# Tuning a helical minibinder against the NreB kinase domain

The target was the histidine kinase domain of NreB, an oxygen sensor from Staphylococcus carnosus. Its binding site lay mainly along two helices, where a strip of hydrophobic side chains was bordered by charged ones. The binder, a 79-residue minibinder, laid two helices of its own along this strip.

Target sequence: RISRELHDGIVQELINVDVELRLLKYQQDKDELIDNSKRIEGIMSRLIDDVRNLSVELRPSSLDDLGLDAAFRSYFKQFEKNYGIHVNYHTNFSAQRFDNEIETVVYRVVQEALFNALKYAQVDIVEVSLQLNENNIIAEVSDRGVGFKRGDDPKGTGLGLFGMNERAELVNGTVNIDSQINRGTIVTLEVPITD

Starting binder sequence: SQAERMLAIIDEIIAVNGVLIEKSIEFEAVIKEYRENKGSMSPSTAARYEKEINERAAANIRRIEKIMKLLRKLRRVAQ

Predicted starting complex, target first:
Amino acid sequence: RISRELHDGIVQELINVDVELRLLKYQQDKDELIDNSKRIEGIMSRLIDDVRNLSVELRPSSLDDLGLDAAFRSYFKQFEKNYGIHVNYHTNFSAQRFDNEIETVVYRVVQEALFNALKYAQVDIVEVSLQLNENNIIAEVSDRGVGFKRGDDPKGTGLGLFGMNERAELVNGTVNIDSQINRGTIVTLEVPITD
Amino acid sequence: SQAERMLAIIDEIIAVNGVLIEKSIEFEAVIKEYRENKGSMSPSTAARYEKEINERAAANIRRIEKIMKLLRKLRRVAQ
């Protein structure tokens, strides 16, 4: 984290990459060229996450004004347009409002789960379910993609995965992740809505 | 030649990265403007900024992915 602050910003990293690329033109050792190109690719991969994190941290005005269902319908339509993946969305409520913090957490967790599916699942379609029962909101994001082994779900790979658990705890919610290789991934958030 | 192909790929990566720098400056400026002025924006203006930010993020991600693809191509040619 201190390293990140000292290196600052996406733009600074890209300027550093520009310098590295210009030096690469003069590299005579093919093994060093290959190694340097792999390092630059690693930097670029991390920058994808940084760009996504900047866009995810926006709280949309439709969430404040119209609630979760309207905000998700708008978001999923835009997500489909921007990333070329179909989001099959189902809910059993439309205009119900909840505490601001609950709405924010549900929105963020679904966003992060959807981005994880885009990045890792290798699928054309993701299912999103948003259900309200007497005591809980239950959000579920599922894909039938490549999945990952339960024991290997990396705690640190995704600030998204760790962050989802931390966000859920803010509202006394829980996140469950069920993933199996070649069977896909299901992320389930459950948030109590009663005091 | 191999060397000429490799330099051409590197030059293409440099060009895409240069555009990406420019677009990332614009991206961060739009986000800053939104954050600083959201409290005084109409709902429709805020929604327009939000849509633009998401579109710019997706476009920049595609540019990053293009650079990564070109880096892999460079390694294939180098081998």

Nothing was measured experimentally: all structures and binding outcomes were computed. Each candidate was built from, and compared with, the best design so far, called the incumbent. Edits always refer to the binder.

## 1. L7H and I61E

In the starting binder, Leu7 rested against target Lys25, while Ile61, on the second helix, lay among target Ile48, Val51 and Arg52. With histidine and glutamate in their places, the candidate ranked about the same and was set aside.

His7 hydrogen-bonded to the backbone of target Lys25. Glu61 gave up target Ile48 but formed a salt bridge with Arg52 and a hydrogen bond with Tyr83, so polar gains may have offset lost packing.

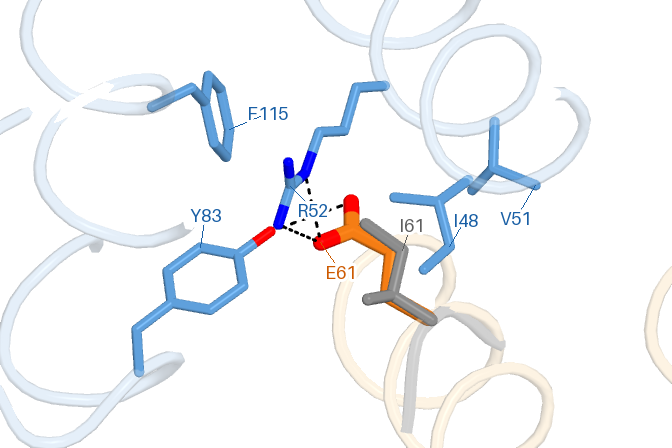
I61E, with the old side chain in gray, the new one in orange, and target Ile48, Val51, Arg52 and Tyr83 in blue. These views use one predicted model apiece and draw its polar contacts as dashes; a bond that most other predictions lack is treated as absent in the text.

## 2. E28L and I31V

On the binder's first helix, Glu28 only grazed target Ile10 and Val11, and Ile31 leaned on target Leu54. Changing them to leucine and valine made predicted binding stronger, and this candidate became the incumbent.

Leu28 settled against target His7 and Ile10, while Val31 left Leu54 and just reached His7. Removing a charge from beside hydrophobic side chains plausibly helped, although neither edit was tested alone.

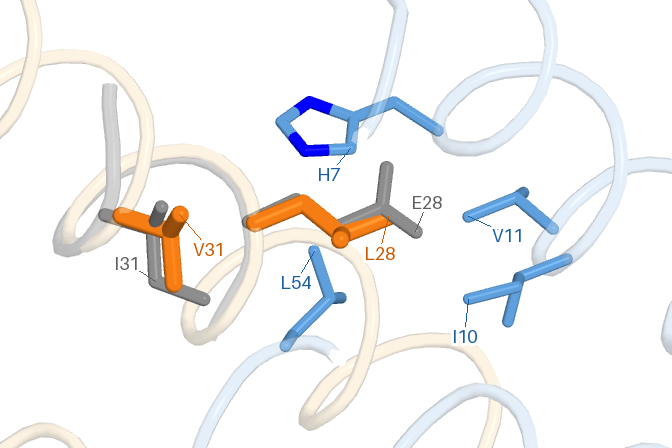
E28L and I31V beside target His7, Ile10, Val11 and Leu54.

## 3. L28V and R62Q

Valine replaced the binder's Leu28, which covered target His7 and Ile10, and glutamine replaced Arg62, which hydrogen-bonded to the backbone of target Asn82. The pair was predicted to be harmless but no improvement, so the incumbent stayed.

Val28 made only glancing contact, and Gln62 had no lasting partner. Apparently neither the leucine's full reach nor the arginine's bond was essential.

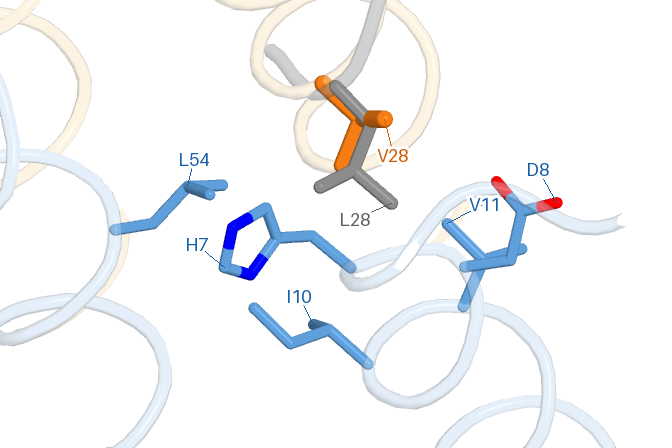
L28V near target His7, Ile10, Val11 and Leu54.

## 4. R62A

Binder Arg62, still bonded to the backbone of target Asn82, was cut back to alanine. The modelled interaction stayed about as strong, and the edit was not kept.

Ala62 made no steady contact with the target. The lost hydrogen bond was probably worth little, as often happens when a flexible side chain can bond with water instead.

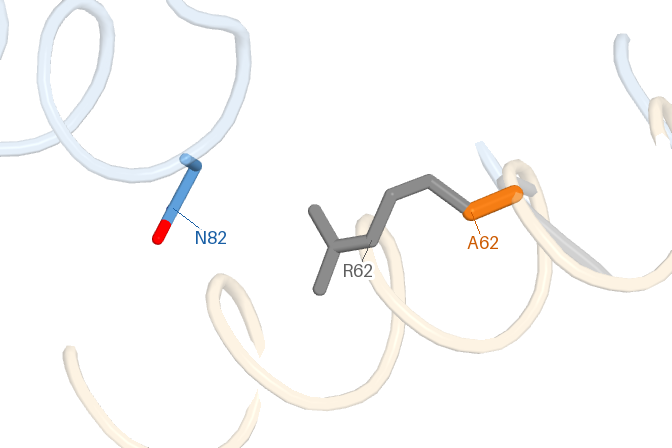
R62A next to target Asn82.

## 5. K51F and R75Q

Binder Lys51 made a backbone hydrogen bond with target Gln78 and sat near the like-charged Lys81. Binder Arg75 lay along target Ile34, Ser37 and Lys38, hydrogen-bonding to Ser37 and forming a salt bridge with Glu41. Phenylalanine and glutamine in their places left the ranking essentially unchanged, and the incumbent stood.

Phe51 spread over target Tyr75, Phe79, Tyr83 and their neighbours, while Gln75 hydrogen-bonded to target Ser37 and Glu41. The aromatic packing may have been cancelled by the loss of the salt bridge and of binder Ala58's contacts.

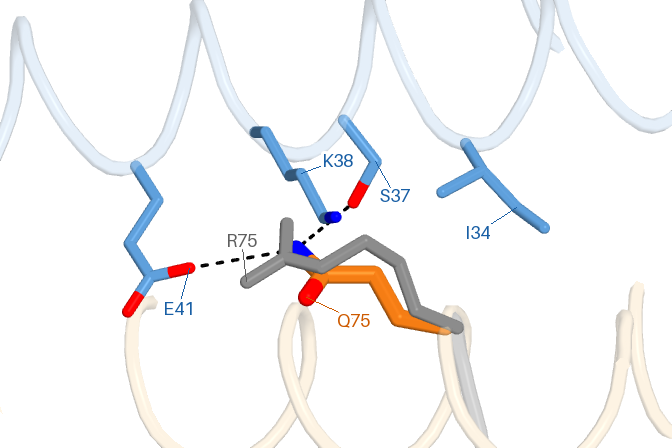
R75Q with target Ile34, Ser37, Lys38 and Glu41, the old binder overlaid on the new pose.

## 6. S24F and P43Y

Two small binder residues became aromatic: Ser24, which brushed target Val11 and Leu14, and Pro43, which brushed target Ser61 and Asp65. Predicted binding hardly changed, and neither edit was carried forward.

Phe24 reached target Ile10, Leu14 and Val51, and Tyr43 lay against target Ser61 and Asp65. The contacts do not explain why this extra packing brought no gain.

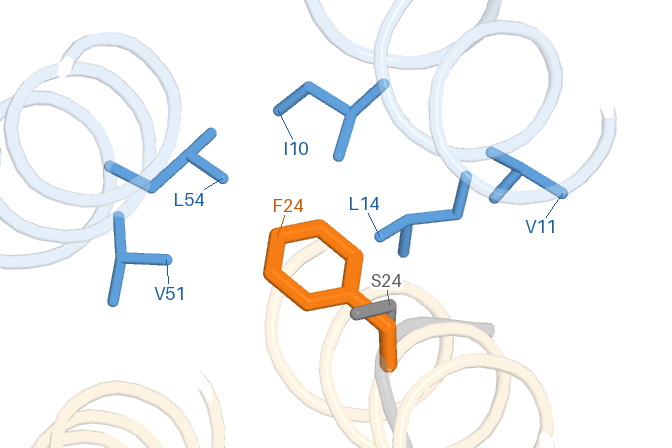
S24F among target Ile10, Val11, Leu14 and Val51.

## 7. I10V

Binder Ile10, in contact with target Leu24 and Lys25, was shortened to valine. This candidate ranked level with the incumbent, which remained in place.

The valine kept its hold on target Lys25 but no longer reached Leu24, suggesting that the latter contact contributed little.

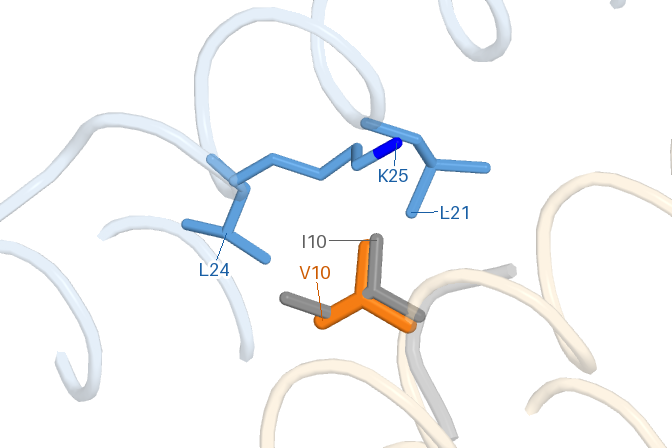
I10V facing target Leu21, Leu24 and Lys25.

## 8. K51I and R75I

Isoleucine replaced both binder Lys51, beside target Gln78 and Lys81, and binder Arg75, the partner of target Ser37 and Glu41. The candidate was predicted to bind about as tightly and was not adopted.

Ile51 nestled against target Tyr75, Gln78, Phe79 and Tyr83. Ile75 preserved the packing on target Ile34, Ser37 and Lys38 without the polar bonds. As in candidate 5, gains in one place may have balanced losses in another.

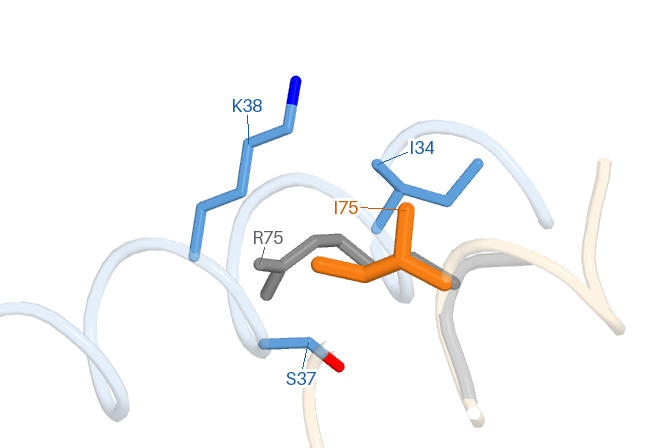
R75I with target Ile34, Ser37 and Lys38, the old binder overlaid on the new pose.

## 9. I61M and L71Y

Binder Ile61, against target Ile48 and Val51, became methionine, and Leu71, against target Ser37, Ile40 and Glu41, became tyrosine. The modelled interaction got weaker, and both edits were dropped.

Met61 added target Arg52 and Tyr83 to its contacts, while Tyr71 exchanged target Glu41 for Leu21. A bulky ring with a hydroxyl may fit poorly between the target's helices, or flexible methionine may cost more to hold still. The paired edits left the cause open.

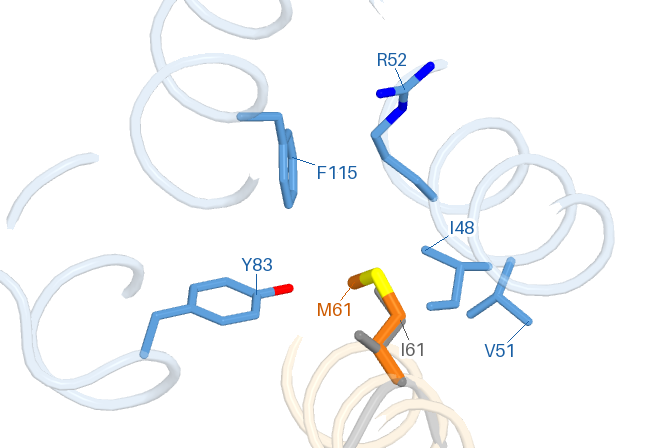
I61M amid target Ile48, Val51, Arg52 and Tyr83.

## 10. I14Y and L28S

Tyrosine took the place of binder Ile14, which touched target Leu21 and Arg22, and serine that of Leu28, which touched target His7 and Ile10. Predicted binding was much the same, so the incumbent held.

Tyr14 lay on target Asp18 and Leu21 and hydrogen-bonded to Arg22, while Ser28 retained only target His7. Either the tyrosine compensated, or position 28 did not need a large hydrophobic residue.

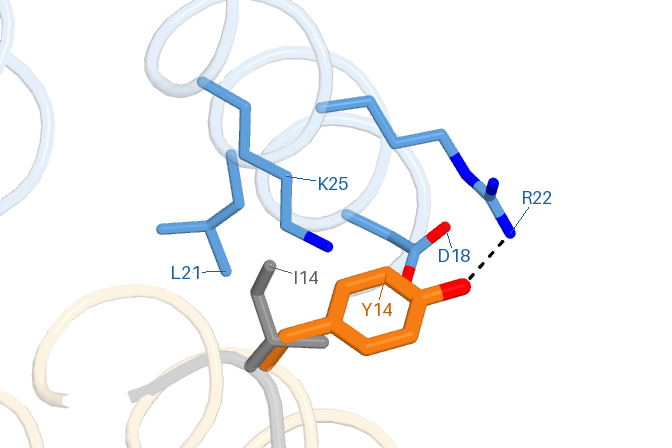
I14Y beside target Asp18, Leu21, Arg22 and Lys25.

## 11. F27L and R75E

Binder Phe27, resting on target Val51 and Leu54, became leucine, and Arg75, paired with target Glu41, had its charge reversed. Together the edits were predicted to be neutral, and they were not retained.

Leu27 kept only target Leu54. Glu75 sat near the like charge of target Glu41 but found a salt bridge with Lys38 and still hydrogen-bonded to Ser37. With both charges on offer, this patch seemed able to accept either sign.

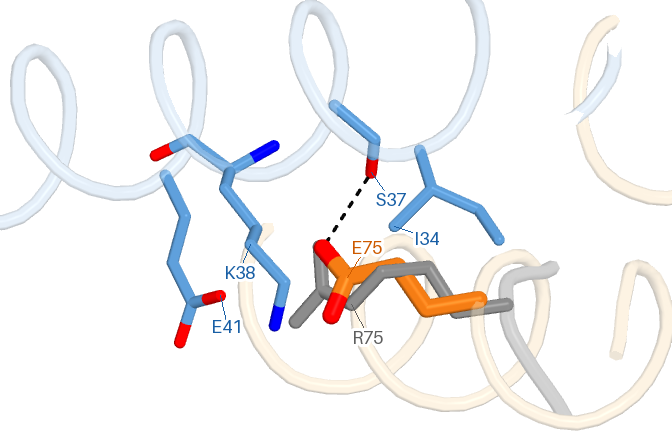
R75E alongside target Ile34, Ser37, Lys38 and Glu41.

## 12. E65A

Binder Glu65, which scarcely reached target Ile48, was trimmed to alanine. The candidate was predicted to bind more tightly and took over as the incumbent.

Ala65 itself only skimmed target Leu118. Farther away, binder Tyr34, Glu50 and Ile53 gathered on target Val56, while some contacts with target Leu58, Arg59 and Pro60 disappeared. Removing a carboxylate from a hydrophobic neighbourhood may have let the proteins settle together better.

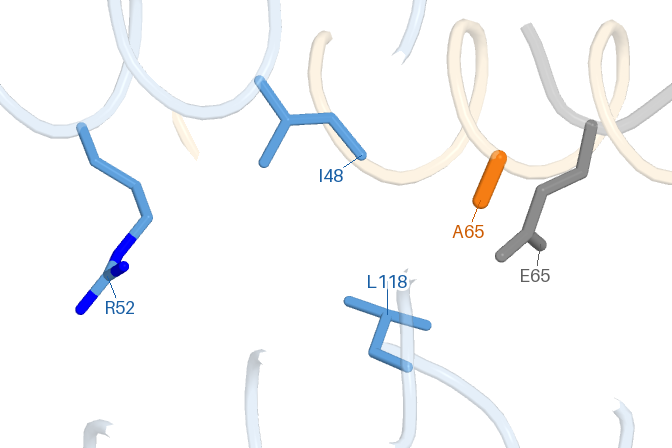
E65A near target Ile48, Arg52 and Leu118.

## 13. L7E and R62A

Glutamate replaced binder Leu7, which lay against target Lys25, and alanine replaced Arg62, by now resting on target Asn82 and Tyr83. This candidate ranked better, and both edits passed into the incumbent.

Glu7 kept the packing on target Lys25 and added a salt bridge, while Ala62 touched target Tyr83. The charge pair is a tempting explanation, since R62A alone had been neutral. However, the surroundings of position 62 had changed since then, so either edit could have contributed.

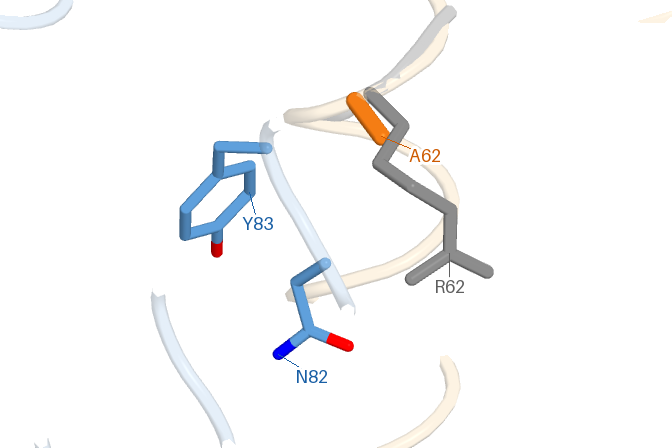
R62A with target Asn82 and Tyr83.

## 14. I67M

Binder Ile67, which sat on target Met44, was exchanged for methionine. No real change in predicted binding followed, and the incumbent kept its isoleucine.

Met67 met the same target residue, so one hydrophobic side chain appeared to serve as well as the other.

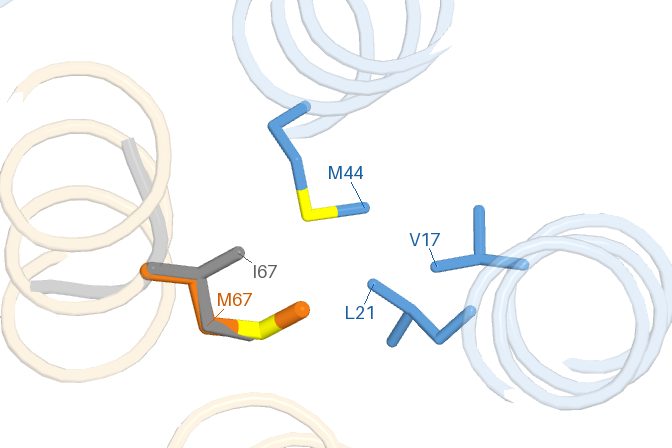
I67M near target Val17, Leu21 and Met44.

## 15. N17F and A78E

Binder Asn17 hydrogen-bonded to the backbone of target Leu14 and touched Leu21, while binder Ala78 made a backbone hydrogen bond with target Lys30. With phenylalanine and glutamate there, the modelled interaction was about as strong, and the incumbent stayed.

Phe17 covered target Leu14, Val17, Asp18 and Leu21, and Glu78 lay against target Lys30 and Leu33. The old hydrogen bonds vanished, as did binder Glu7's salt bridge, perhaps cancelling the added packing.

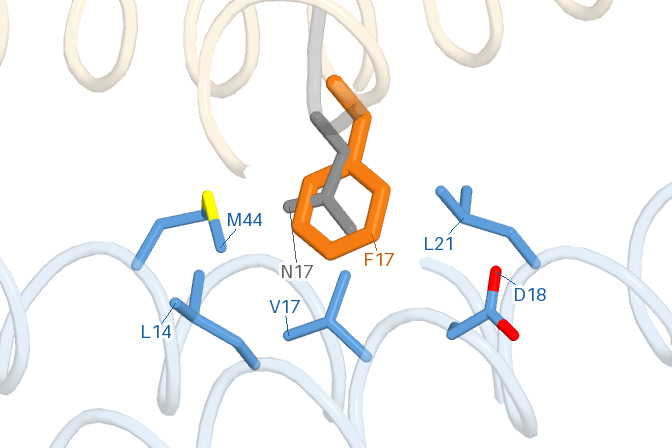
N17F over target Leu14, Val17, Asp18 and Leu21.

## 16. I14D and N54L

Binder Ile14, on target Leu21 and Arg22, became aspartate, and Asn54, hydrogen-bonded to the backbone of target Val56, became leucine. The combination was predicted to be harmful and was discarded.

Asp14 lost the packing and placed a negative charge near target Asp18. Leu54 touched target Leu58, but its side chain could not make the hydrogen bond. Either change could account for the result.

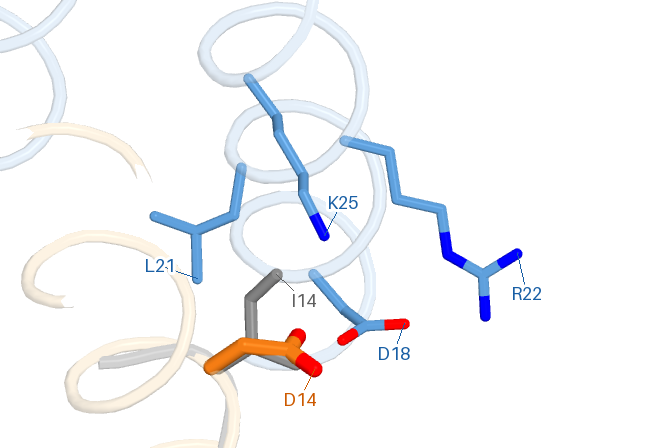
I14D facing target Asp18, Leu21, Arg22 and Lys25.

## 17. I14M and L71A

Methionine replaced binder Ile14, on target Leu21 and Arg22, and alanine replaced Leu71, on target Ser37, Ile40 and Glu41. The candidate ranked alongside the incumbent without displacing it.

Met14 kept the old contacts and extended to target Lys25, whereas Ala71 only grazed target Ser37 and binder Glu7 lost its salt bridge. Unless methionine made up the difference, neither that bridge nor bulk at position 71 was critical.

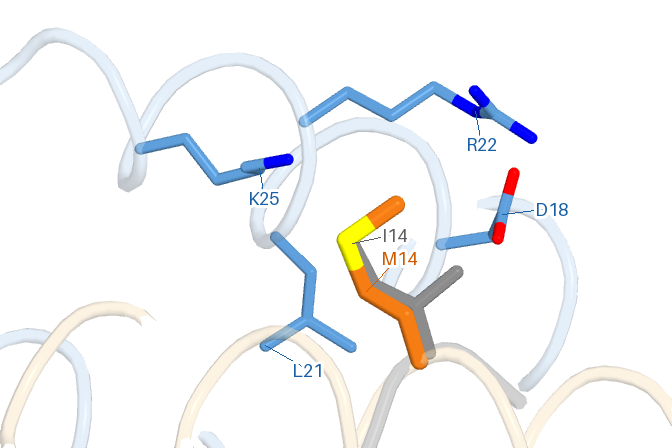
I14M along target Asp18, Leu21, Arg22 and Lys25.

## 18. M6E and L28F

Binder Met6, against target Leu33, became glutamate, and Leu28, against target His7 and Ile10, became phenylalanine. Predicted binding held steady, and the edits were left out.

Glu6 had little contact with target Leu33, while Phe28 lay on target Ile10, Val11 and Leu54. Position 28 again seemed tolerant of different sizes of uncharged side chain.

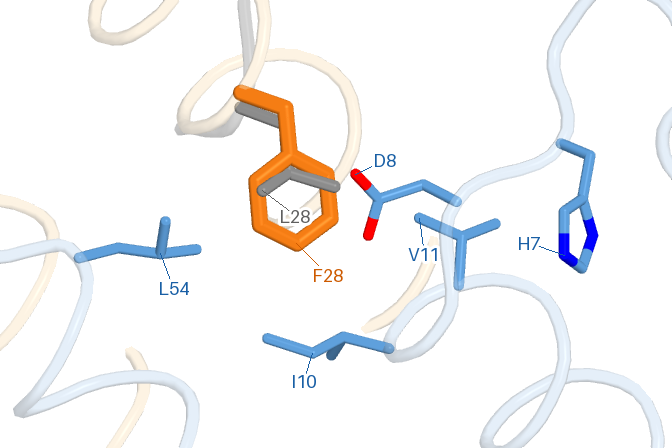
L28F among target His7, Ile10, Val11 and Leu54.

## The final design

Candidate 13 was the best overall. It carried L7E, E28L, I31V, R62A and E65A, ranked far better than the start, and had a confidently predicted interface.

Final binder sequence: SQAERMEAIIDEIIAVNGVLIEKSIEFLAVVKEYRENKGSMSPSTAARYEKEINERAAANIARIAKIMKLLRKLRRVAQ

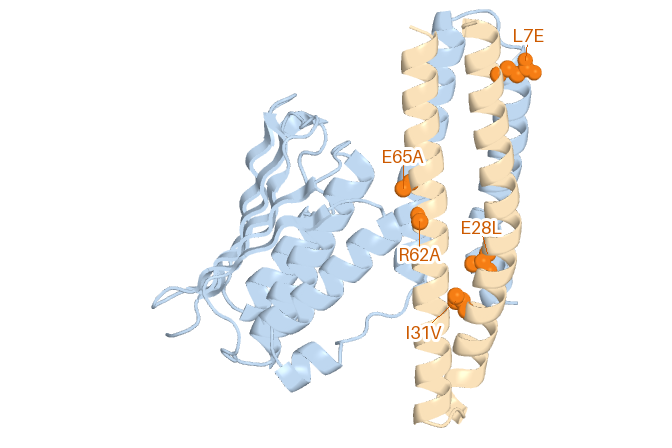
The whole final complex, with the target in pale blue, the binder in pale orange and the side chains that differ from the start as orange spheres.

## What this target wants from a binder

The predictions favored a long hydrophobic face on both binder helices. On the first, Ile13, Ile14, Leu20, Ile21 and Ile25 followed target Leu21, Leu14, Ile15 and Val11. On the second, Ile61, Ile64, Ile67, Met68 and Leu71 covered the target's stretch from Ile40 to Val51. Many of these were never edited, so their role is inferred from contacts alone.

Around that face, the favored design used complementary polar groups: binder Glu7 and Asp11 for target Lys25, binder Arg72 and Arg75 for target Glu41, and binder Asn17 and Asn54 for the target's backbone. Position 75 accepted varied chemistry in paired edits.

The clearest single preference was for alanine over glutamate at binder position 65. In combination, the predictions also favored an uncharged residue at 28 with valine at 31, and glutamate at 7 with alanine at 62. They disfavored aspartate at 14 together with leucine at 54, and tyrosine at 71 together with methionine at 61. No candidate that added an aromatic ring strengthened predicted binding, whereas every improvement removed a charged side chain that had no salt bridge to the target.